# A minibinder against the helical face of VapC

The site on ribonuclease VapC, from Pseudomonadota, poses a problem of mixed chemistry. Leucines and a tryptophan lie among histidine, serine, amide and acidic side chains. A partner has to cover the nonpolar surface while making up for the water it strips from the polar groups nearby.

Target sequence: MILVDSSIWVDHLRQGDPVLSRLLNEGRVLAHPFILGELALGNLRQRDEILGLLADLPQAVVAREGEVLHFIREHALSGSGIGYVDAHLLAATRLTSGTALWTRDKRLAQTAERLKLHAGVLH

Starting design, a 64-residue minibinder: MTLLQKFKLQAAKGNAVFKIKQNPELYEKYLKEVFAFMKKLEKENPGVKFDYDEEEKELKRQLQ

This is the structural model for those sequences.
Amino acid sequence: MILVDSSIWVDHLRQGDPVLSRLLNEGRVLAHPFILGELALGNLRQRDEILGLLADLPQAVVAREGEVLHFIREHALSGSGIGYVDAHLLAATRLTSGTALWTRDKRLAQTAERLKLHAGVLH
Amino acid sequence: MTLLQKFKLQAAKGNAVFKIKQNPELYEKYLKEVFAFMKKLEKENPGVKFDYDEEEKELKRQLQ
Repeated sequence: MILVDSSIWVDHLRQGDPVLSRLLNEGRVLAHPFILGELALGNLRQRDEILGLLADLPQAVVAREGEVLHFIREHALSGSGIGYVDAHLLAATRLTSGTALWTRDKRLAQTAERLKLHAGVLH
Repeated sequence: MTLLQKFKLQAAKGNAVFKIKQNPELYEKYLKEVFAFMKKLEKENPGVKFDYDEEEKELKRQLQ
């Protein structure tokens, strides 16, 4: 299973992404409520349809506040240049068995790779 | 087909695979839902025609 970051969703919704399209067709894409929330704050064409589709995808385990704060401390994520939503996605990836995080954000990708949560090369 | 229609189809197929893997007894239900959506797309897009036998074959292959 692949948890897909907001930046990849934005690119897919604008112009398509062949890798994401294949993963969607195979049932390997996880969504997360905070990714839905980030996209909902943007300018979406066909908003209700897109958000409905994302809500109907399989969902990653959502880390509780205490679990995320413990995760940040355990892995020394303070000062790493990632945001709180990014920390939630890393924690969700860890909590969801058989899952890796796919992102185009360089700092988040580097952090995910250090934690062995990065999706690597997707074909 | 539009980019959104392609996204909807890919998600519908993938969600069917995911749900059938969790509940194999619901195979016919989810297959019928995907086929109903494909028929809707054919009506909305003259010139689009799906091979339903090949689509079911591919879905079964993904369930292996």

All structures and shifts in binding described here come from computation, not measurement.

The starting design lays helix 1 across the site. Binder F7 sits among the target's nonpolar side chains, binder K8 forms a salt bridge with target E49, and binder Q10 and N15 hydrogen-bond to target S21 and the backbone of target D56, respectively. Each round applies one or more changes to the incumbent, the best binder design so far, and is judged against it.

## The middle and far end of helix 1

Round 1 tries F18A, removing a ring that rests against target M1 and P58. The predicted call is binding greatly weakened relative to the incumbent. The variant cannot be placed reliably on the target, so its contacts are unknown. Alanine is probably too short to cover the surface around target P58, and F18 stays.

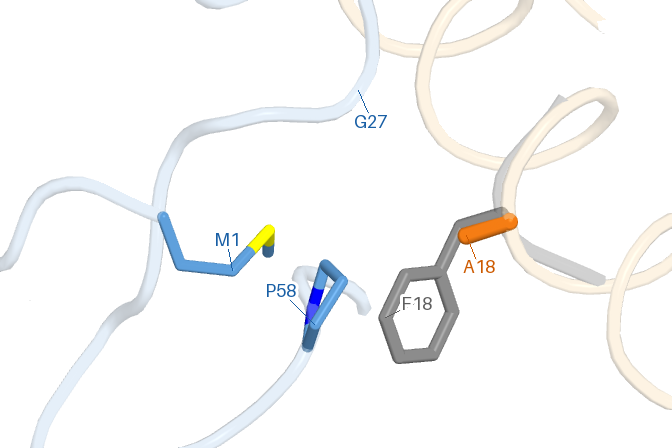
F18A is overlaid on the earlier design's pose near target M1, G27 and P58, with the old side chain in gray, the new one in orange and target residues in blue. Here and below, any dashes link polar atoms that lie close in one sampled model; the text counts only contacts that most of the models share.

Round 2 combines F7Y+G14N+Q62R. Binder F7 nestles among target W9, L13, L24 and L53, binder G14 skims target L24 through G27, and binder Q62, on helix 3, grazes target N25 and E26. One would expect this variant to bind far more weakly than the incumbent, and it is dropped. No dependable complex emerges. A hydroxyl in a nonpolar patch or crowding where glycine sat could be responsible, but the changes cannot be separated.

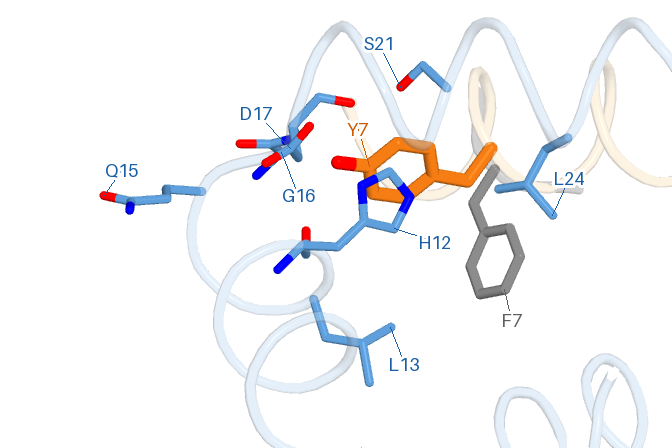
F7Y is superimposed on the earlier pose, with target H12, L13, S21 and L24 among the residues drawn.

Round 3 brings Q10E+A11Q+F18R. Binder Q10 hydrogen-bonds to target S21 and touches target N25, binder A11 only just reaches target L57, and binder F18 meets target M1 and P58. With these changes, the design likely ranks above the incumbent in predicted binding, and all three carry forward.

Binder E10 now hydrogen-bonds to target H12 as well as S21 and leans on target L24. Binder Q11 hydrogen-bonds to the backbone of target L53 and lies against target L53 and L57, while binder R18 meets target G27 and P58. Elsewhere, binder K13 and V17 gain contact with target N25 and E26, respectively, and binder N15 loses its bond to target D56. The new hydrogen bonds flanking the nonpolar patch plausibly outweigh that loss, though no single change can be credited.

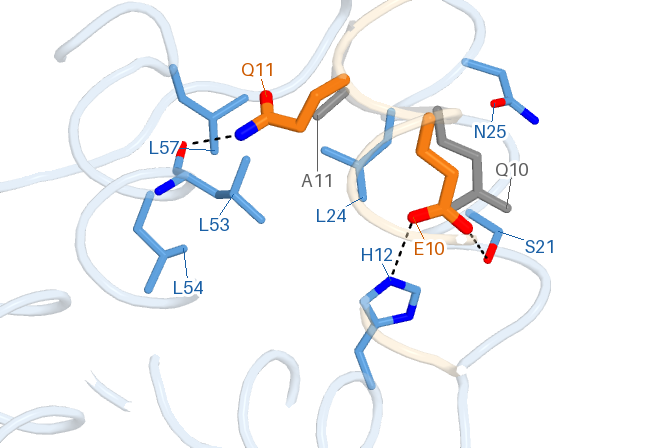
Q10E and A11Q are shown with target H12, S21, L24, N25, L53, L54 and L57.

## The nonpolar patch and its rim

Round 4 tests F7K. In the new incumbent, the ring contacts target W9, L13, L24, L53 and L54. In the prediction, F7K weakens binding severely, so F7 stays. The lysine variant has no trustworthy bound arrangement. Its charge would probably have to shed water among side chains that offer little in return, and its thin chain cannot cover them as a ring does.

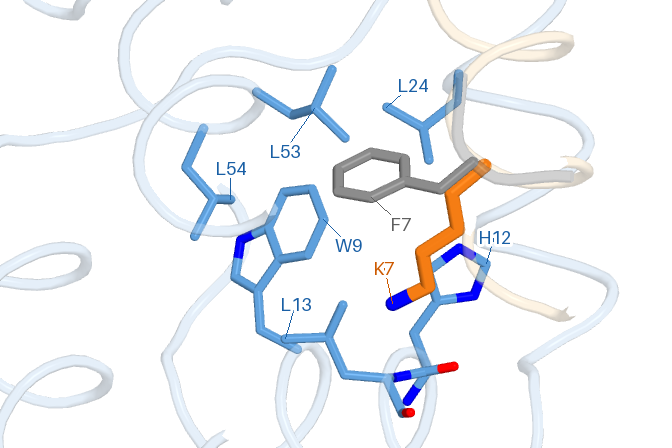
F7K is laid onto the earlier pose among target W9, H12, L13, L24, L53 and L54.

Round 5 makes E10R, reversing the charge of the residue that hydrogen-bonds to target H12 and S21. Applied to this binder, E10R is predicted to be highly detrimental to binding and is not kept. Its placement is too uncertain to give contacts. Glutamate can accept hydrogen bonds from histidine and serine, whereas arginine is a longer donor that presumably cannot reproduce the arrangement.

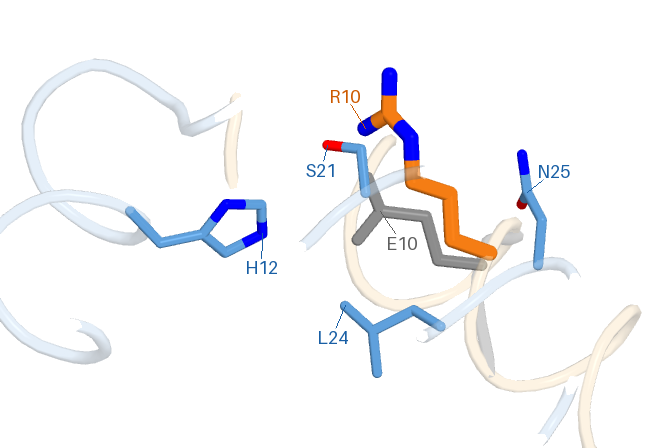
E10R is shown beside target H12, S21, L24 and N25.

## Along the length of helix 1

Round 6 tries L4S, where the leucine lies against target Q46 and E49. What L4S does, in the model, is reduce binding, and L4 stays. The serine hydrogen-bonds to both of those target residues. Such bonds probably gain little over the ones water already supplies, while leucine covers the methylene groups of the target side chains. Polar neighbors do not always call for a polar partner.

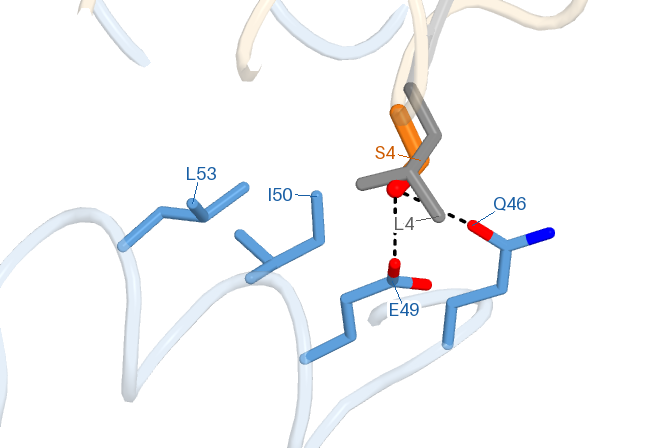
L4S is shown with target Q46, E49, I50 and L53.

Round 7 combines K13L+G14L+R18S. Binder K13 touches target N25, binder G14 lies just within reach of target L24 through G27, and binder R18 meets target G27 and P58. The computed verdict is binding much weakened relative to the incumbent, which stands. No clear binding geometry results. Leucine may not fit in glycine's place, and serine may be too short at position 18, as alanine seems to be, but neither is tested alone.

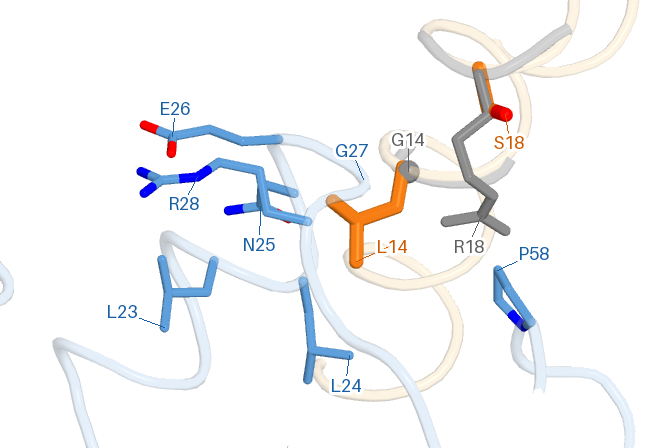
G14L and R18S are overlaid on the earlier pose beside target L23 through R28 and P58.

Round 8 puts F7R at the position surrounded by target W9 and the neighboring leucines. Compared with the incumbent, one would expect this variant to bind much more weakly, and it is set aside. Its position on the target is unresolved. Arginine ends in a flat group, but that group is charged and strongly hydrated, so it likely suits the patch no better than lysine.

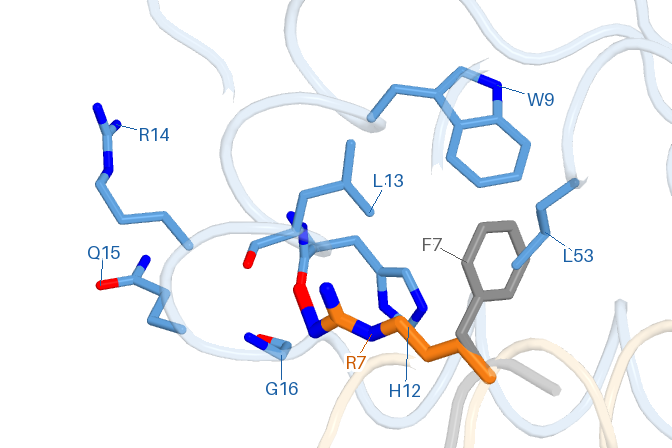
F7R is shown with target W9, H12 through G16, and L53.

Round 9 applies L3E+L4N+K13F. Binder L3 touches target Q15, binder L4 covers target Q46 and E49, and binder K13 meets target N25. With this set, the design likely ranks far below the incumbent in predicted binding, and nothing carries forward. There are no reliable contacts to inspect. Losing leucine at position 4 echoes round 6, though either of the other changes could matter as much.

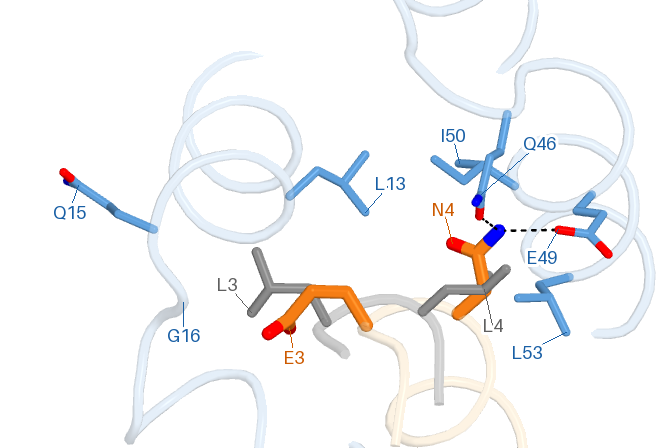
L4N and L3E are shown near target L13, Q15, G16, Q46, E49, I50 and L53.

Round 10 tries L3Q alone, replacing the leucine that rests on target Q15. L3Q improves predicted binding and joins the incumbent. The glutamine keeps the contact with target Q15, reaches target L13 and hydrogen-bonds to the backbone of target H12. A neutral amide on a flexible chain seems to fit this partly polar edge better than leucine does.

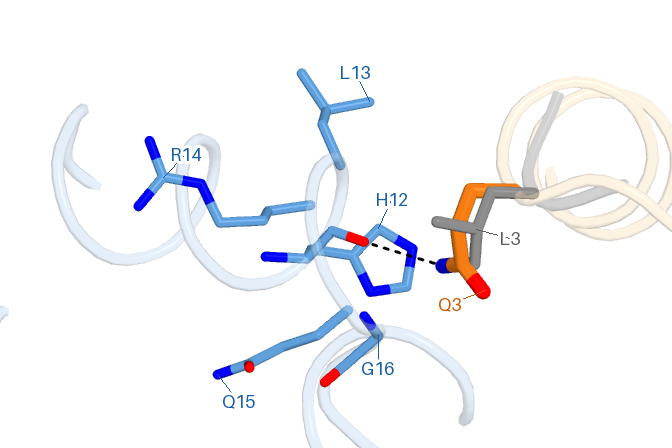
L3Q is shown alongside target H12, L13, R14, Q15 and G16.

Round 11 makes L4P+E10A+K13R. The old binder residues contact target Q46 and E49 from position 4, target H12, S21 and L24 from position 10, and target N25 from position 13. Applied to this binder, the set is predicted to be very harmful to binding and is discarded. The complex cannot be modelled with confidence. Alanine cannot make glutamate's hydrogen bonds, and proline may alter the start of the helix, but each change's share is unknown.

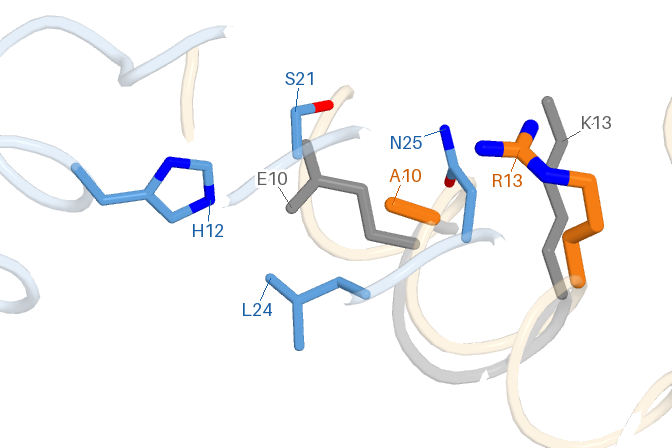
E10A and K13R are superimposed on the earlier pose with target H12, S21, L24 and N25.

Round 12 combines L4R+K8M+R18K. Binder L4 lies on target Q46 and E49, binder K8 pairs with target E49 and touches target L53, and binder R18 meets target G27 and P58. What this combination does is sharply reduce predicted binding, leaving the incumbent in place. No convincing placement is found. Methionine cannot keep the salt bridge, and arginine at position 4 apparently does not rescue the set, although the cause is not isolated.

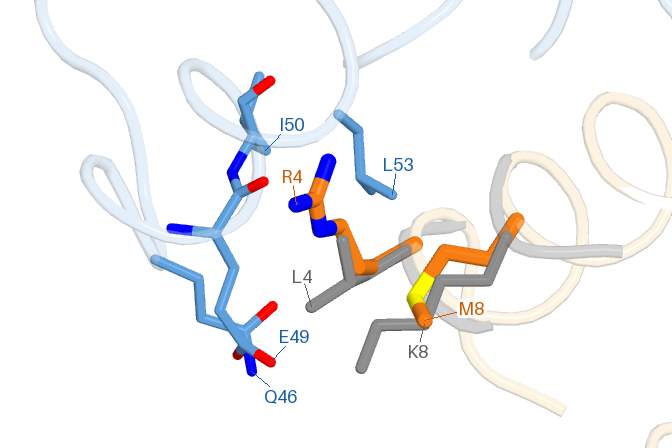
L4R and K8M are laid onto the earlier pose beside target Q46, E49, I50 and L53.

Round 13 applies E10R to the incumbent that now carries Q3, where the glutamate still bonds to target H12 and S21. The predicted call is binding greatly weakened relative to the incumbent, so E10 stays. As in round 5, the variant has no well-defined place on the target, which supports the inference that this spot prefers a hydrogen-bond acceptor to a long cation.

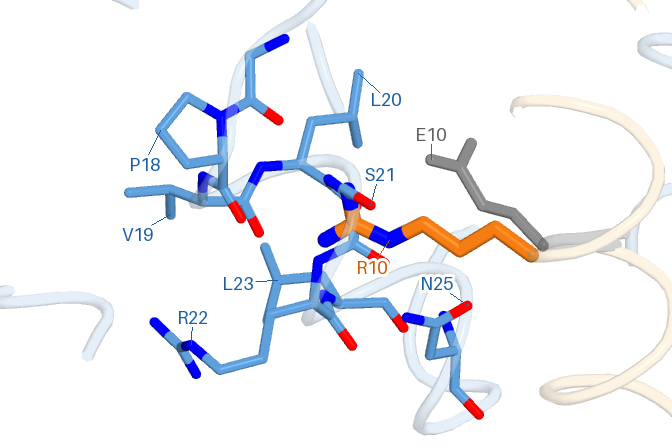
E10R is overlaid on the earlier pose near target D17 through L23 and N25.

## The edge around target E26 and P58

Round 14 tests Q62N, shortening a helix 3 side chain that now rests against target E26. One would expect the Q62N variant to bind more tightly than the incumbent, and it takes over. Asparagine touches the same target residue, so the contacts do not explain the gain.

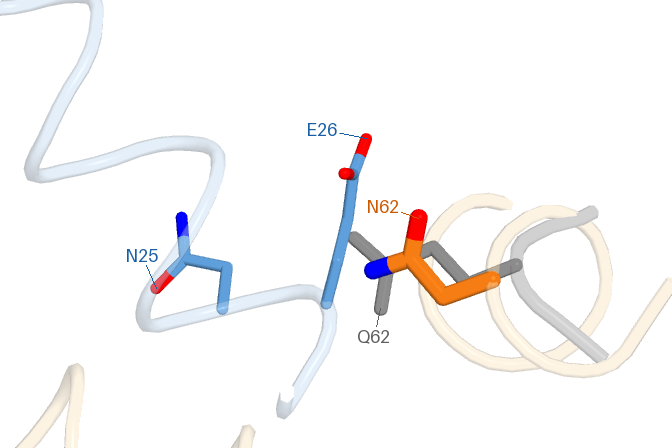
Q62N is shown next to target N25 and E26.

Round 15 tries R18Y, where the arginine lies along target G27 and P58. With R18Y, the design likely ranks below the incumbent in predicted binding, and R18 stays. Tyrosine meets target M1 and P58, as the original phenylalanine does. Binder N15 regains its bond to the backbone of target D56, while binder Q3 loses contact with target L13. A ring here may seat the helix slightly differently, at a cost to its opposite end.

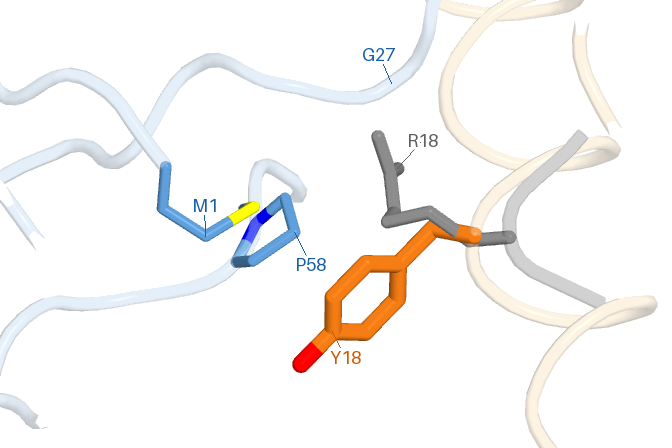
R18Y is shown with target M1, G27 and P58.

Round 16 makes N62V, replacing the asparagine that touches target E26. N62V has essentially no effect on predicted binding, and the incumbent keeps N62. Valine also contacts target E26, and binder R61 gains a salt bridge to it. That pairing may be too exposed to water to add much, and the amide at position 62 appears dispensable.

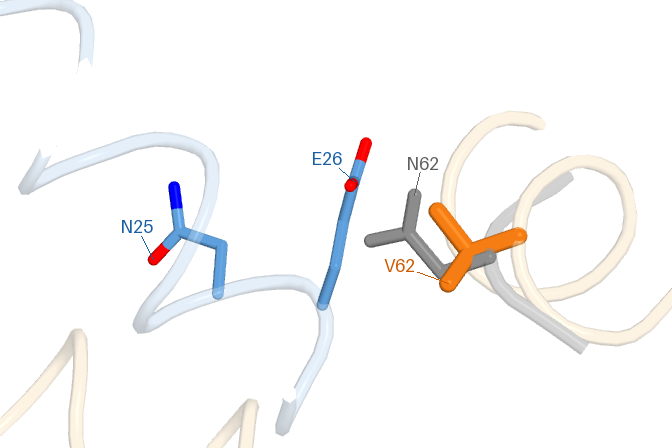
N62V is shown beside target N25 and E26.

## The whole interface

The best design comes from round 14 and carries L3Q+Q10E+A11Q+F18R+Q62N. It is predicted to bind far better than the starting design, and its interface is modelled with confidence.

Final sequence: MTQLQKFKLEQAKGNAVRKIKQNPELYEKYLKEVFAFMKKLEKENPGVKFDYDEEEKELKRNLQ

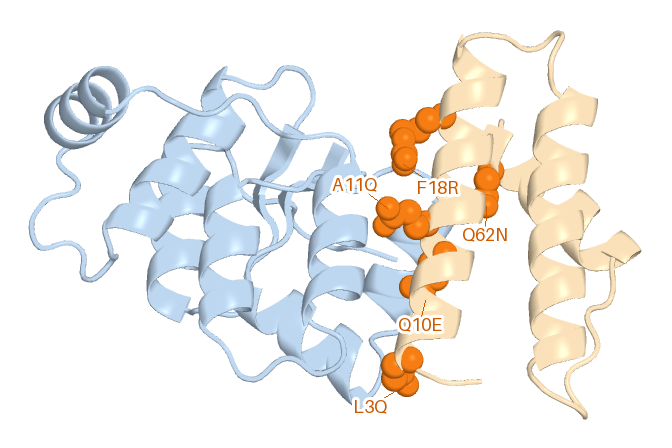
The final complex is shown with the target in pale blue, the binder in pale orange and the side chains that differ from the start as orange spheres.

The predictions favor a helix with a nonpolar center and polar partners on either side. Binder position 7 wants phenylalanine against target W9, L13, L24, L53 and L54. Beside it, they favor glutamate at position 10 for target H12 and S21, together with glutamine at 11 for the backbone of target L53, although these arrive in the same round as R18. Position 18 appears to need a large side chain that reaches target P58, with arginine preferred to tyrosine.

Near the start of the helix, the favored design keeps leucine at position 4 over target Q46 and E49, and lysine at 8 paired with target E49. Glutamine at 3 lies against target L13 and Q15, but its hydrogen bond from round 10 is not seen in the final model. Binder K13 and V17 line the edge at target N25 and E26, where asparagine and valine serve about equally at position 62.

The predictions argue most directly against a positive charge at binder position 7 or 10, alanine at 18 and serine at 4. Enlarging binder G14 and replacing binder K8 or K13 also look risky, though that evidence comes only from combined changes.